The target is a bacterial endonuclease, or possibly one domain of it: MYTVYIIQSEKNARYYIGYTHELENRLKYHNSGATRSTRPYRPWKIVYTEMFRTKKEAWLREHKIKSYKGGEAFKKLLLGGVA

The starting binder is a nanobody, numbered sequentially along its chain: EVQLVESGGGLVQPGGSLRLSCAASGRTSSIRILAWYRQAPGKGRELVAGILGYGATYYADSVKGRFTISRDNAKNTLYLQMNSLRPEDTAVYYCAARVYRLNPSGRGKPFDSMYWGQGTLVTVSS

Predicted complex (target, then binder):
Amino acid sequence: MYTVYIIQSEKNARYYIGYTHELENRLKYHNSGATRSTRPYRPWKIVYTEMFRTKKEAWLREHKIKSYKGGEAFKKLLLGGVA
Amino acid sequence: EVQLVESGGGLVQPGGSLRLSCAASGRTSSIRILAWYRQAPGKGRELVAGILGYGATYYADSVKGRFTISRDNAKNTLYLQMNSLRPEDTAVYYCAARVYRLNPSGRGKPFDSMYWGQGTLVTVSS
């Protein structure tokens, strides 16, 4: 099982999108400062998750979400109420 | 785990204003996202406005410029200021919270749930 996740910085509201097979460990890794792109904006909290059976499905979904570029579709996704 | 109670609905004339409140209780620290939805008679429930954190907000096109969503973290209360009300705003308004928690084992599905209030009726009519 693979999880597509979105985390939000508690410092500046920045978002980071990724996928992983071990979400708790991945979140700890981000908050430990081990990832250069997320290090300056720690701490991070999870605001969205979506589970998939395969790595390819998760990869495709991650790229689709990134294509929203933080626009209206992205906000609707996070709010859980896309009409 | 999370309880939501709406208030502030009522009857108002077109052009009028109302402020809705939503009091949250329980495990409110697990709330990630707060939103207002509405359901007009004979229609599906639609997203009206949401708070995404750190000042980031969403508004449906039909309410932009007229409605303002806000929250008071100290009181665990979500607000919707509704100005310039129109008859088409008539609906039951629901407060919603998206709660997220990791599985304690660190494996399997995370808990990602929507909690809903019971709704408050807003009627805009002359």
């Amino acid at each position: 099982m693979y999880t597509v996740y979105i985390i939000q910085s508690e410092k500046n509201a920045r978002y980071y999108i990724g996928y992983t097979h071990e979400l708790e460990n991945r979140l700890k890794y981000h908050n430990s400062g081990a990832t250069r792109s997320t290090r300056p904006y720690r701490p991070w909290k999870i605001v969205y998750t979506e589970m998939f059976r395969t790595k390819k499905e998760a990869w495709l979904r991650e790229h689709k979400i990134k294509s929203y570029k933080g626009g209206e579709a992205f906000k609707k996704l996070l709010l859980g109420g896309v009409a | 785990e999370v309880q939501l109670v709406e208030s502030g609905g009522g009857l108002v004339q077109p052009g009028g204003s109302l402020r809705l409140s939503c009091a949250a209780s329980g495990r409110t620290s697990s709330i990630r996202i707060l939103a207002w939805y509405r359901q007009a008679p004979g229609k599906g429930r639609e997203l009206v406005a949401g708070i995404l954190g750190y000042g980031a907000t969403y508004y449906a096109d039909s309410v932009k410029g007229r409605f303002t969503i806000s929250r008071d973290n100290a009181k665990n209360t979500l607000y919707l200021q509704m100005n310039s009300l129109r008859p088409e705003d008539t609906a039951v308004y629901y407060c919603a919270a998206r709660v997220y928690r990791l599985n304690p084992s660190g494996r399997g599905k995370p808990f990602d749930s929507m909690y809903w209030g019971q709704g408050t009726l807003v009627t805009v009519s002359s």

All the structures and effects described here are computed, so each outcome reflects a prediction and not a laboratory measurement.

Tyr58Gln, in the binder's CDR2, appears detrimental to predicted binding. In the starting design, which serves as the reference, Tyr58 lies against target Glu72, Lys75, Lys76 and Leu79. The mutant cannot be placed reliably on the target, perhaps because glutamine lacks the broad ring that covers this helical surface.

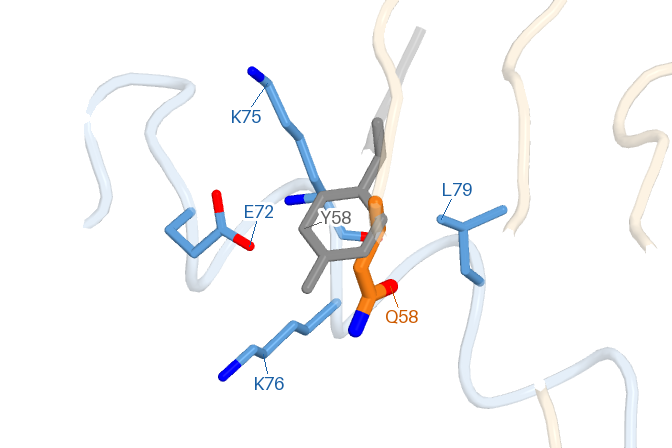
Tyr58Gln beside target Glu72, Lys75, Lys76 and Leu79, with the old side chain gray, the new one orange and target residues blue. These views use one predicted model apiece and draw its polar contacts as dashes; the description keeps to bonds found in a majority of the models.

Tyr100Arg, within CDR3, is predicted to disfavor binding. The tyrosine rests on target Ile46 and Thr49, whereas the arginine mutant has no dependable bound arrangement. A charged group is probably a poor match for this largely nonpolar stretch of strand.

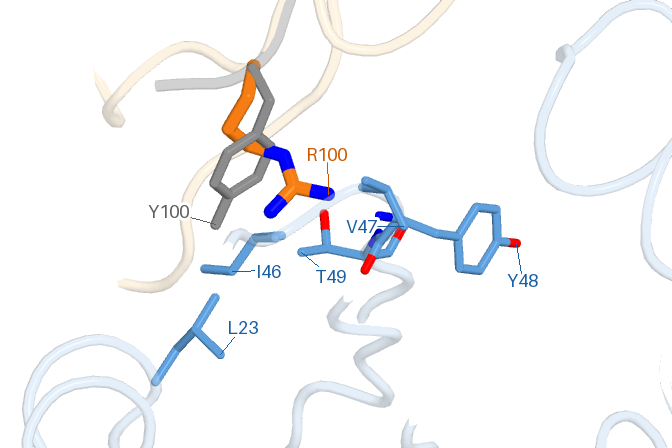
Tyr100Arg laid onto the reference pose, with target Leu23 and Ile46 to Thr49.

Predicted affinity for the CDR3 mutant Arg98Trp goes down. Arg98 packs against target Tyr48 and donates a hydrogen bond to the backbone of target Leu78. With tryptophan, the binder's placement becomes uncertain. A rigid indole may be unable to reproduce arginine's combination of reach and hydrogen bonding.

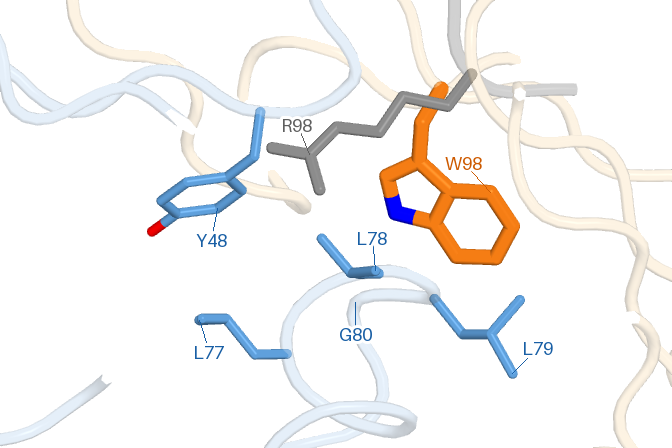
Arg98Trp with target Tyr48 and Leu77 to Gly80.

In comparison to the reference, the binder carrying Gly50Leu shows a loss of predicted affinity. This CDR2 glycine only grazes target Leu79, and the mutant yields no trustworthy complex. A light contact need not mean spare room, and leucine may crowd the site.

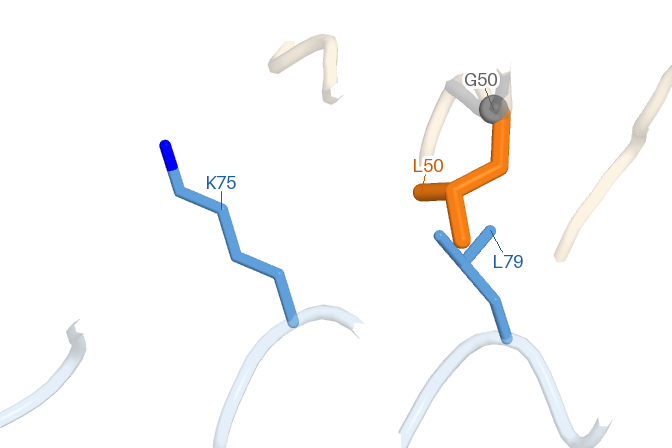
Gly50Leu laid onto the reference pose, with target Lys75 and Leu79.

Ala35Leu, in CDR1, appears harmful to modelled binding. Ala35 also just brushes target Leu79, and enlarging it again leaves the binding mode unresolved. Together, binder positions 35 and 50 suggest that small residues leave the space this target leucine needs.

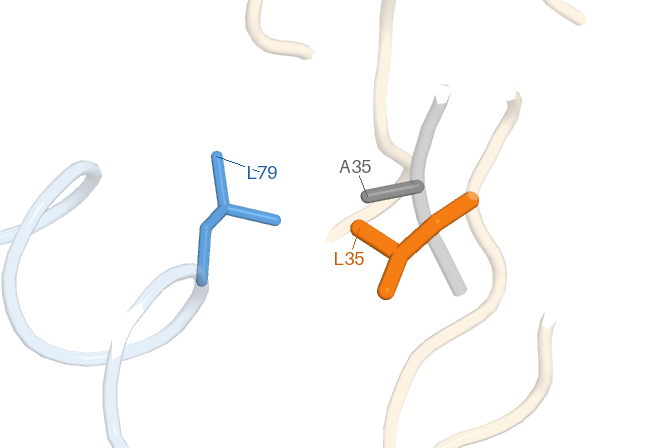
Ala35Leu beside target Leu79.

Arg32Tyr, within CDR1, is expected to disfavor binding. Arg32 lies along target Lys45 and Val47 and hydrogen-bonds to the backbone of target Ile46. The mutant's contacts cannot be assigned with confidence, but tyrosine plausibly fails to reach that backbone in the same way.

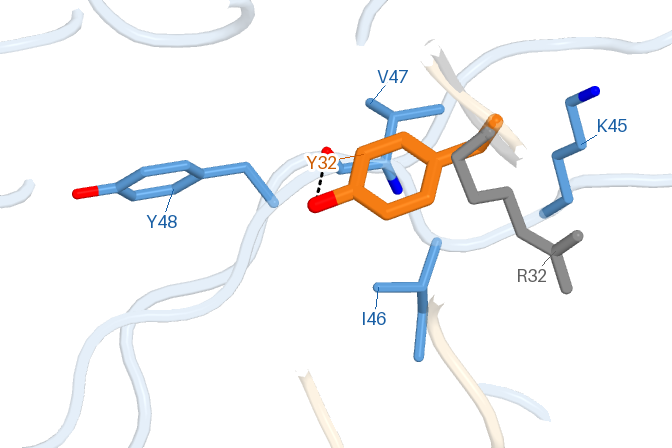
Arg32Tyr with target Lys45, Ile46, Val47 and Tyr48.

Predicted affinity for the CDR1 mutant Ile33Ala goes up sharply, and it becomes the reference. Isoleucine contacts target Leu78 and Leu79, while alanine keeps only Leu79. Elsewhere, binder Leu47 gains packing against target Lys76 and binder Asp112 gains a hydrogen bond to the backbone of target Thr49, although binder Leu102 loses target Glu24. The branched side chain may have been too bulky, so that trimming it lets the surrounding interface settle.

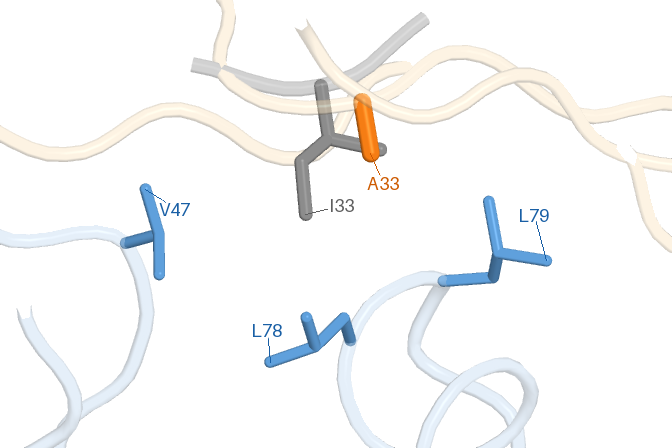
Ile33Ala with target Val47, Leu78 and Leu79.

In comparison to this reference, the binder carrying Gly106Tyr shows essentially no change in predicted affinity, and the mutation is not kept. The CDR3 glycine now only skims target Glu22 and Glu24, and tyrosine finds no lasting partner. The added ring seems to lie outside the useful interface.

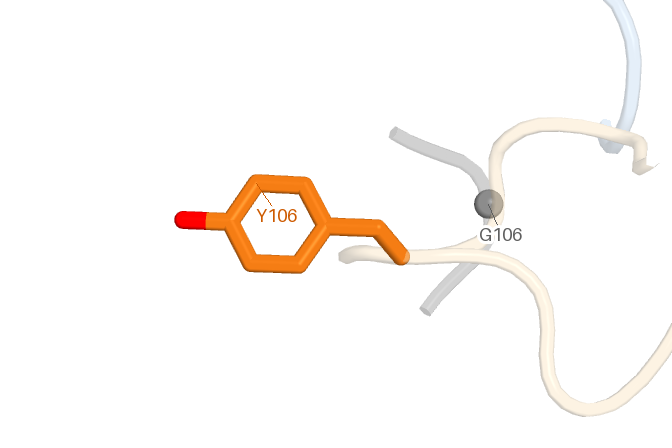
Gly106Tyr, with the earlier binder laid onto the mutant's pose and no target residue near enough to draw.

Arg32Phe appears detrimental to predicted binding. Phenylalanine keeps the contact with target Val47 but gives up packing on Lys45 and the hydrogen bond to the Ile46 backbone. The binder also shifts: its Arg98 and Tyr100 gain hydrogen bonds, while its Tyr37 loses one to target Gly81 and its Tyr58 leaves target Glu72. Both aromatic replacements at position 32 fare worse, which suggests that arginine's reach and backbone bond outweigh any repulsion from nearby target Lys45.

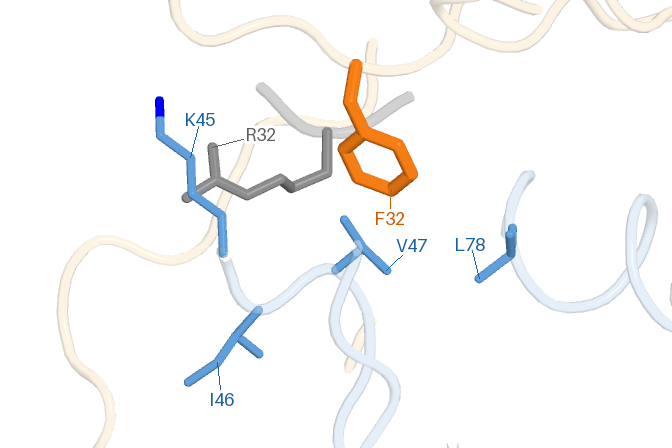
Arg32Phe with target Lys45, Ile46, Val47 and Leu78.

Asn103Asp, within CDR3, is predicted to favor binding and joins Ile33Ala in the reference. Asparagine makes only glancing contact with target Glu24, aspartate has no persistent target contact, and binder Lys109 loses its packing against target Met51. These contacts do not explain the gain.

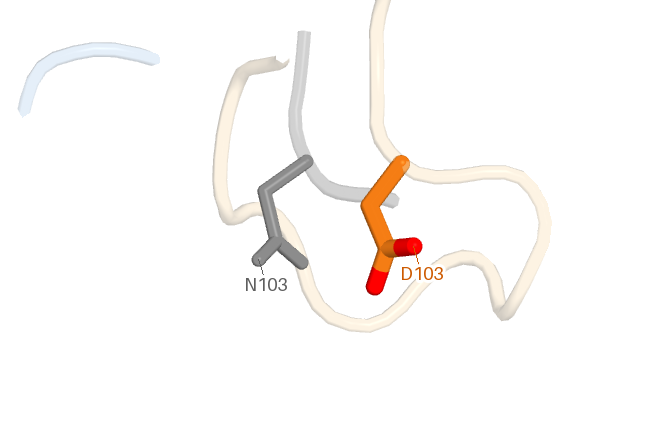
Asn103Asp, with no target residue close enough to show.

Predicted affinity for Arg98Trp, now made in the updated reference, goes down steeply. Here the arginine packs against target Tyr48 and hydrogen-bonds to the backbone of target Leu77. Tryptophan again gives no reliable complex. A loss in both backgrounds strengthens the inference that this site needs a long, flexible donor near the end of the target helix.

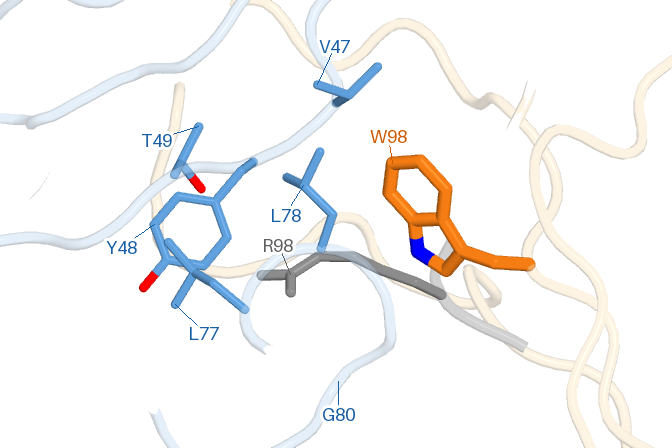
Arg98Trp with target Val47 to Thr49, Leu77, Leu78 and Gly80.

In comparison to the reference, the binder carrying Leu52Thr shows a large loss of predicted affinity. This CDR2 leucine nestles against target Lys75, Leu78 and Leu79, and without it the binder's position is uncertain. Threonine is shorter and more polar, so it probably cannot cover this hydrophobic patch.

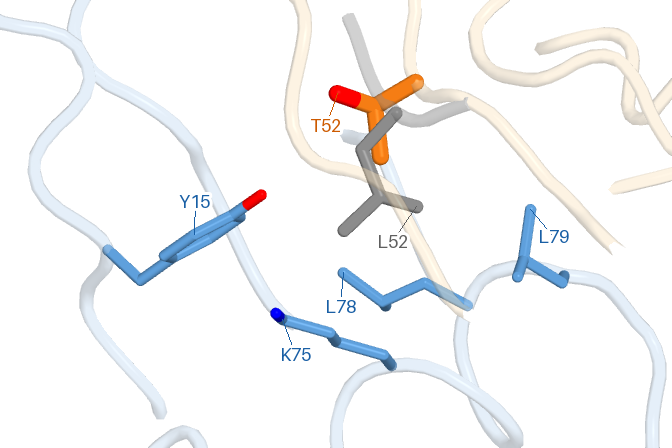
Leu52Thr laid onto the reference pose, with target Tyr15, Lys75, Leu78 and Leu79.

Lys109Gln, in CDR3, appears inconsequential for predicted binding and is not carried forward. Lysine has no stable target contact in this reference, and glutamine just reaches target Met51. Target Glu72 loses a salt bridge with binder Lys64 but also its proximity to the like-charged binder Asp61, changes that may offset each other.

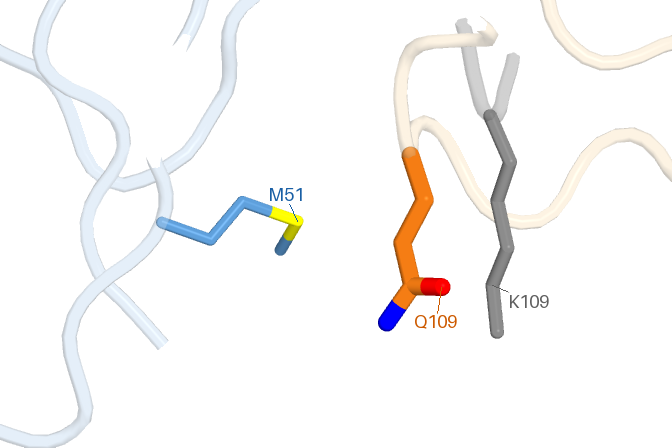
Lys109Gln beside target Met51.

Tyr54His, within CDR2, has a neutral influence on computed binding, so tyrosine stays. Tyr54 sits against target Gln8, Glu10 and Ala13. Histidine keeps Gln8 and Ala13, loses Glu10 and adds a hydrogen bond to Gln8. The smaller ring seems to trade some packing for a polar contact of similar value.

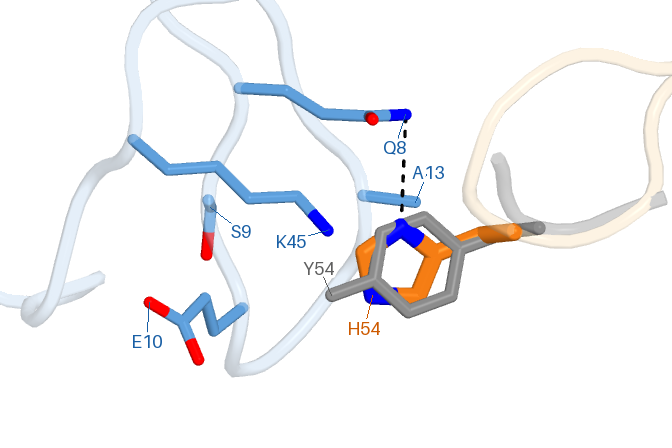
Tyr54His with target Gln8, Ser9, Glu10, Ala13 and Lys45.

Predicted affinity for the CDR3 mutant Arg107Lys stays about the same, and the reference is unchanged. Arginine has only a marginal contact with target Glu24 and lysine has no consistent one, while binder Lys109 regains target Met51. The swap preserves charge at a peripheral position, which likely explains why it matters little.

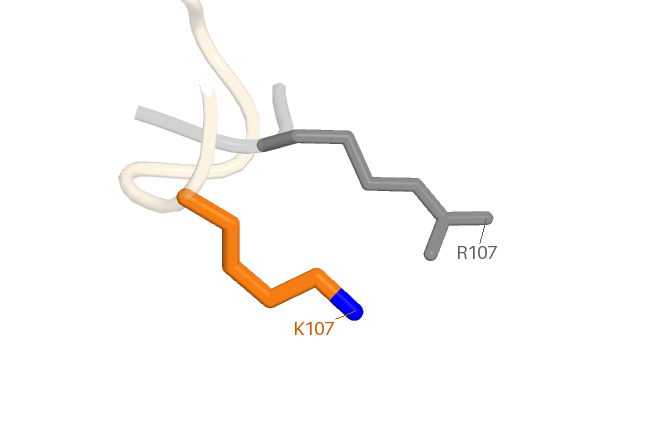
Arg107Lys, with no target residue within drawing range.

In comparison to the reference, the binder carrying Tyr100Ile shows a gain in predicted affinity, and the mutation is kept. Tyrosine contacts target Ile46 and Thr49, whereas isoleucine fits against Ile46, Val47 and Tyr48. Binder Leu102 also gains packing with target Leu23 and Ile46, and binder Lys109 with target Met51. Given the loss with arginine at position 100, a compact hydrophobic side chain seems to suit this strand best, perhaps by letting CDR3 lie closer.

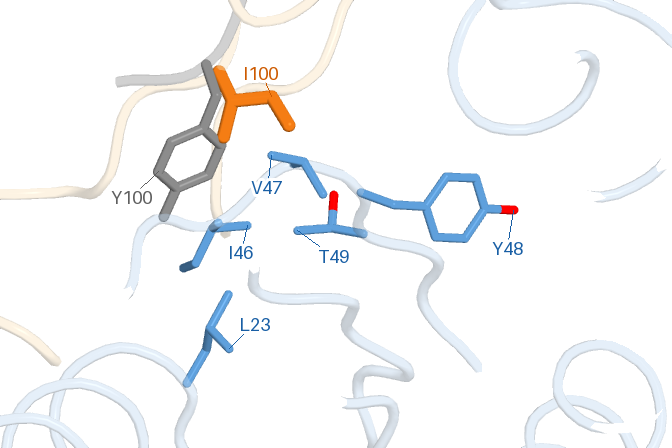
Tyr100Ile with target Leu23 and Ile46 to Thr49.

The best design overall is Ile33Ala/Tyr100Ile/Asn103Asp, which has a confidently modelled interface and is predicted to bind far better than the start: EVQLVESGGGLVQPGGSLRLSCAASGRTSSIRALAWYRQAPGKGRELVAGILGYGATYYADSVKGRFTISRDNAKNTLYLQMNSLRPEDTAVYYCAARVIRLDPSGRGKPFDSMYWGQGTLVTVSS

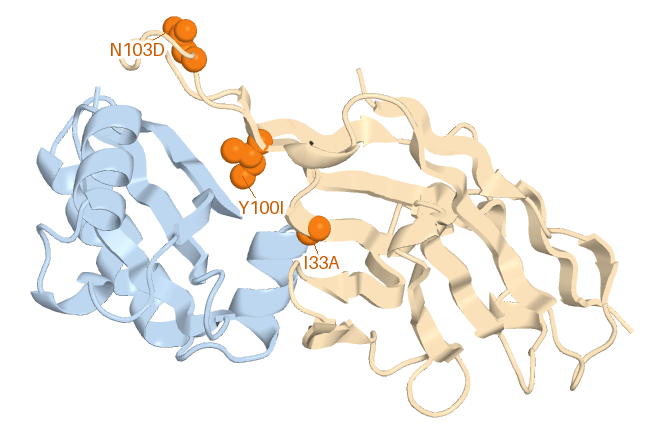
The whole final complex, with the target pale blue, the binder pale orange and the side chains of Ile33Ala/Tyr100Ile/Asn103Asp as orange spheres.

The predictions favor a binder that covers both the target helix ending at Leu79 and the target strand from Lys45 to Thr49. On the helix, they favor a hydrophobic leucine at binder position 52 and a broad aromatic ring at 58. The binder's framework adds packing from Leu47 and hydrogen bonds from Tyr37 to the target backbone, though neither position is varied here. Binder positions 33, 35 and 50, all close to target Leu79, do best when small.

Along the strand, the predictions favor a compact nonpolar residue at binder position 100, together with arginines at 32 and 98 that both pack against the target and hydrogen-bond to its backbone. Aspartate is preferred to asparagine at 103 for reasons the contacts do not reveal, and positions 54, 106, 107 and 109 tolerate the mutations tried. The changes to avoid are added bulk around target Leu79, aromatic replacements for Arg32 or Arg98, smaller polar residues at 52 or 58, and a long, positively charged side chain at 100.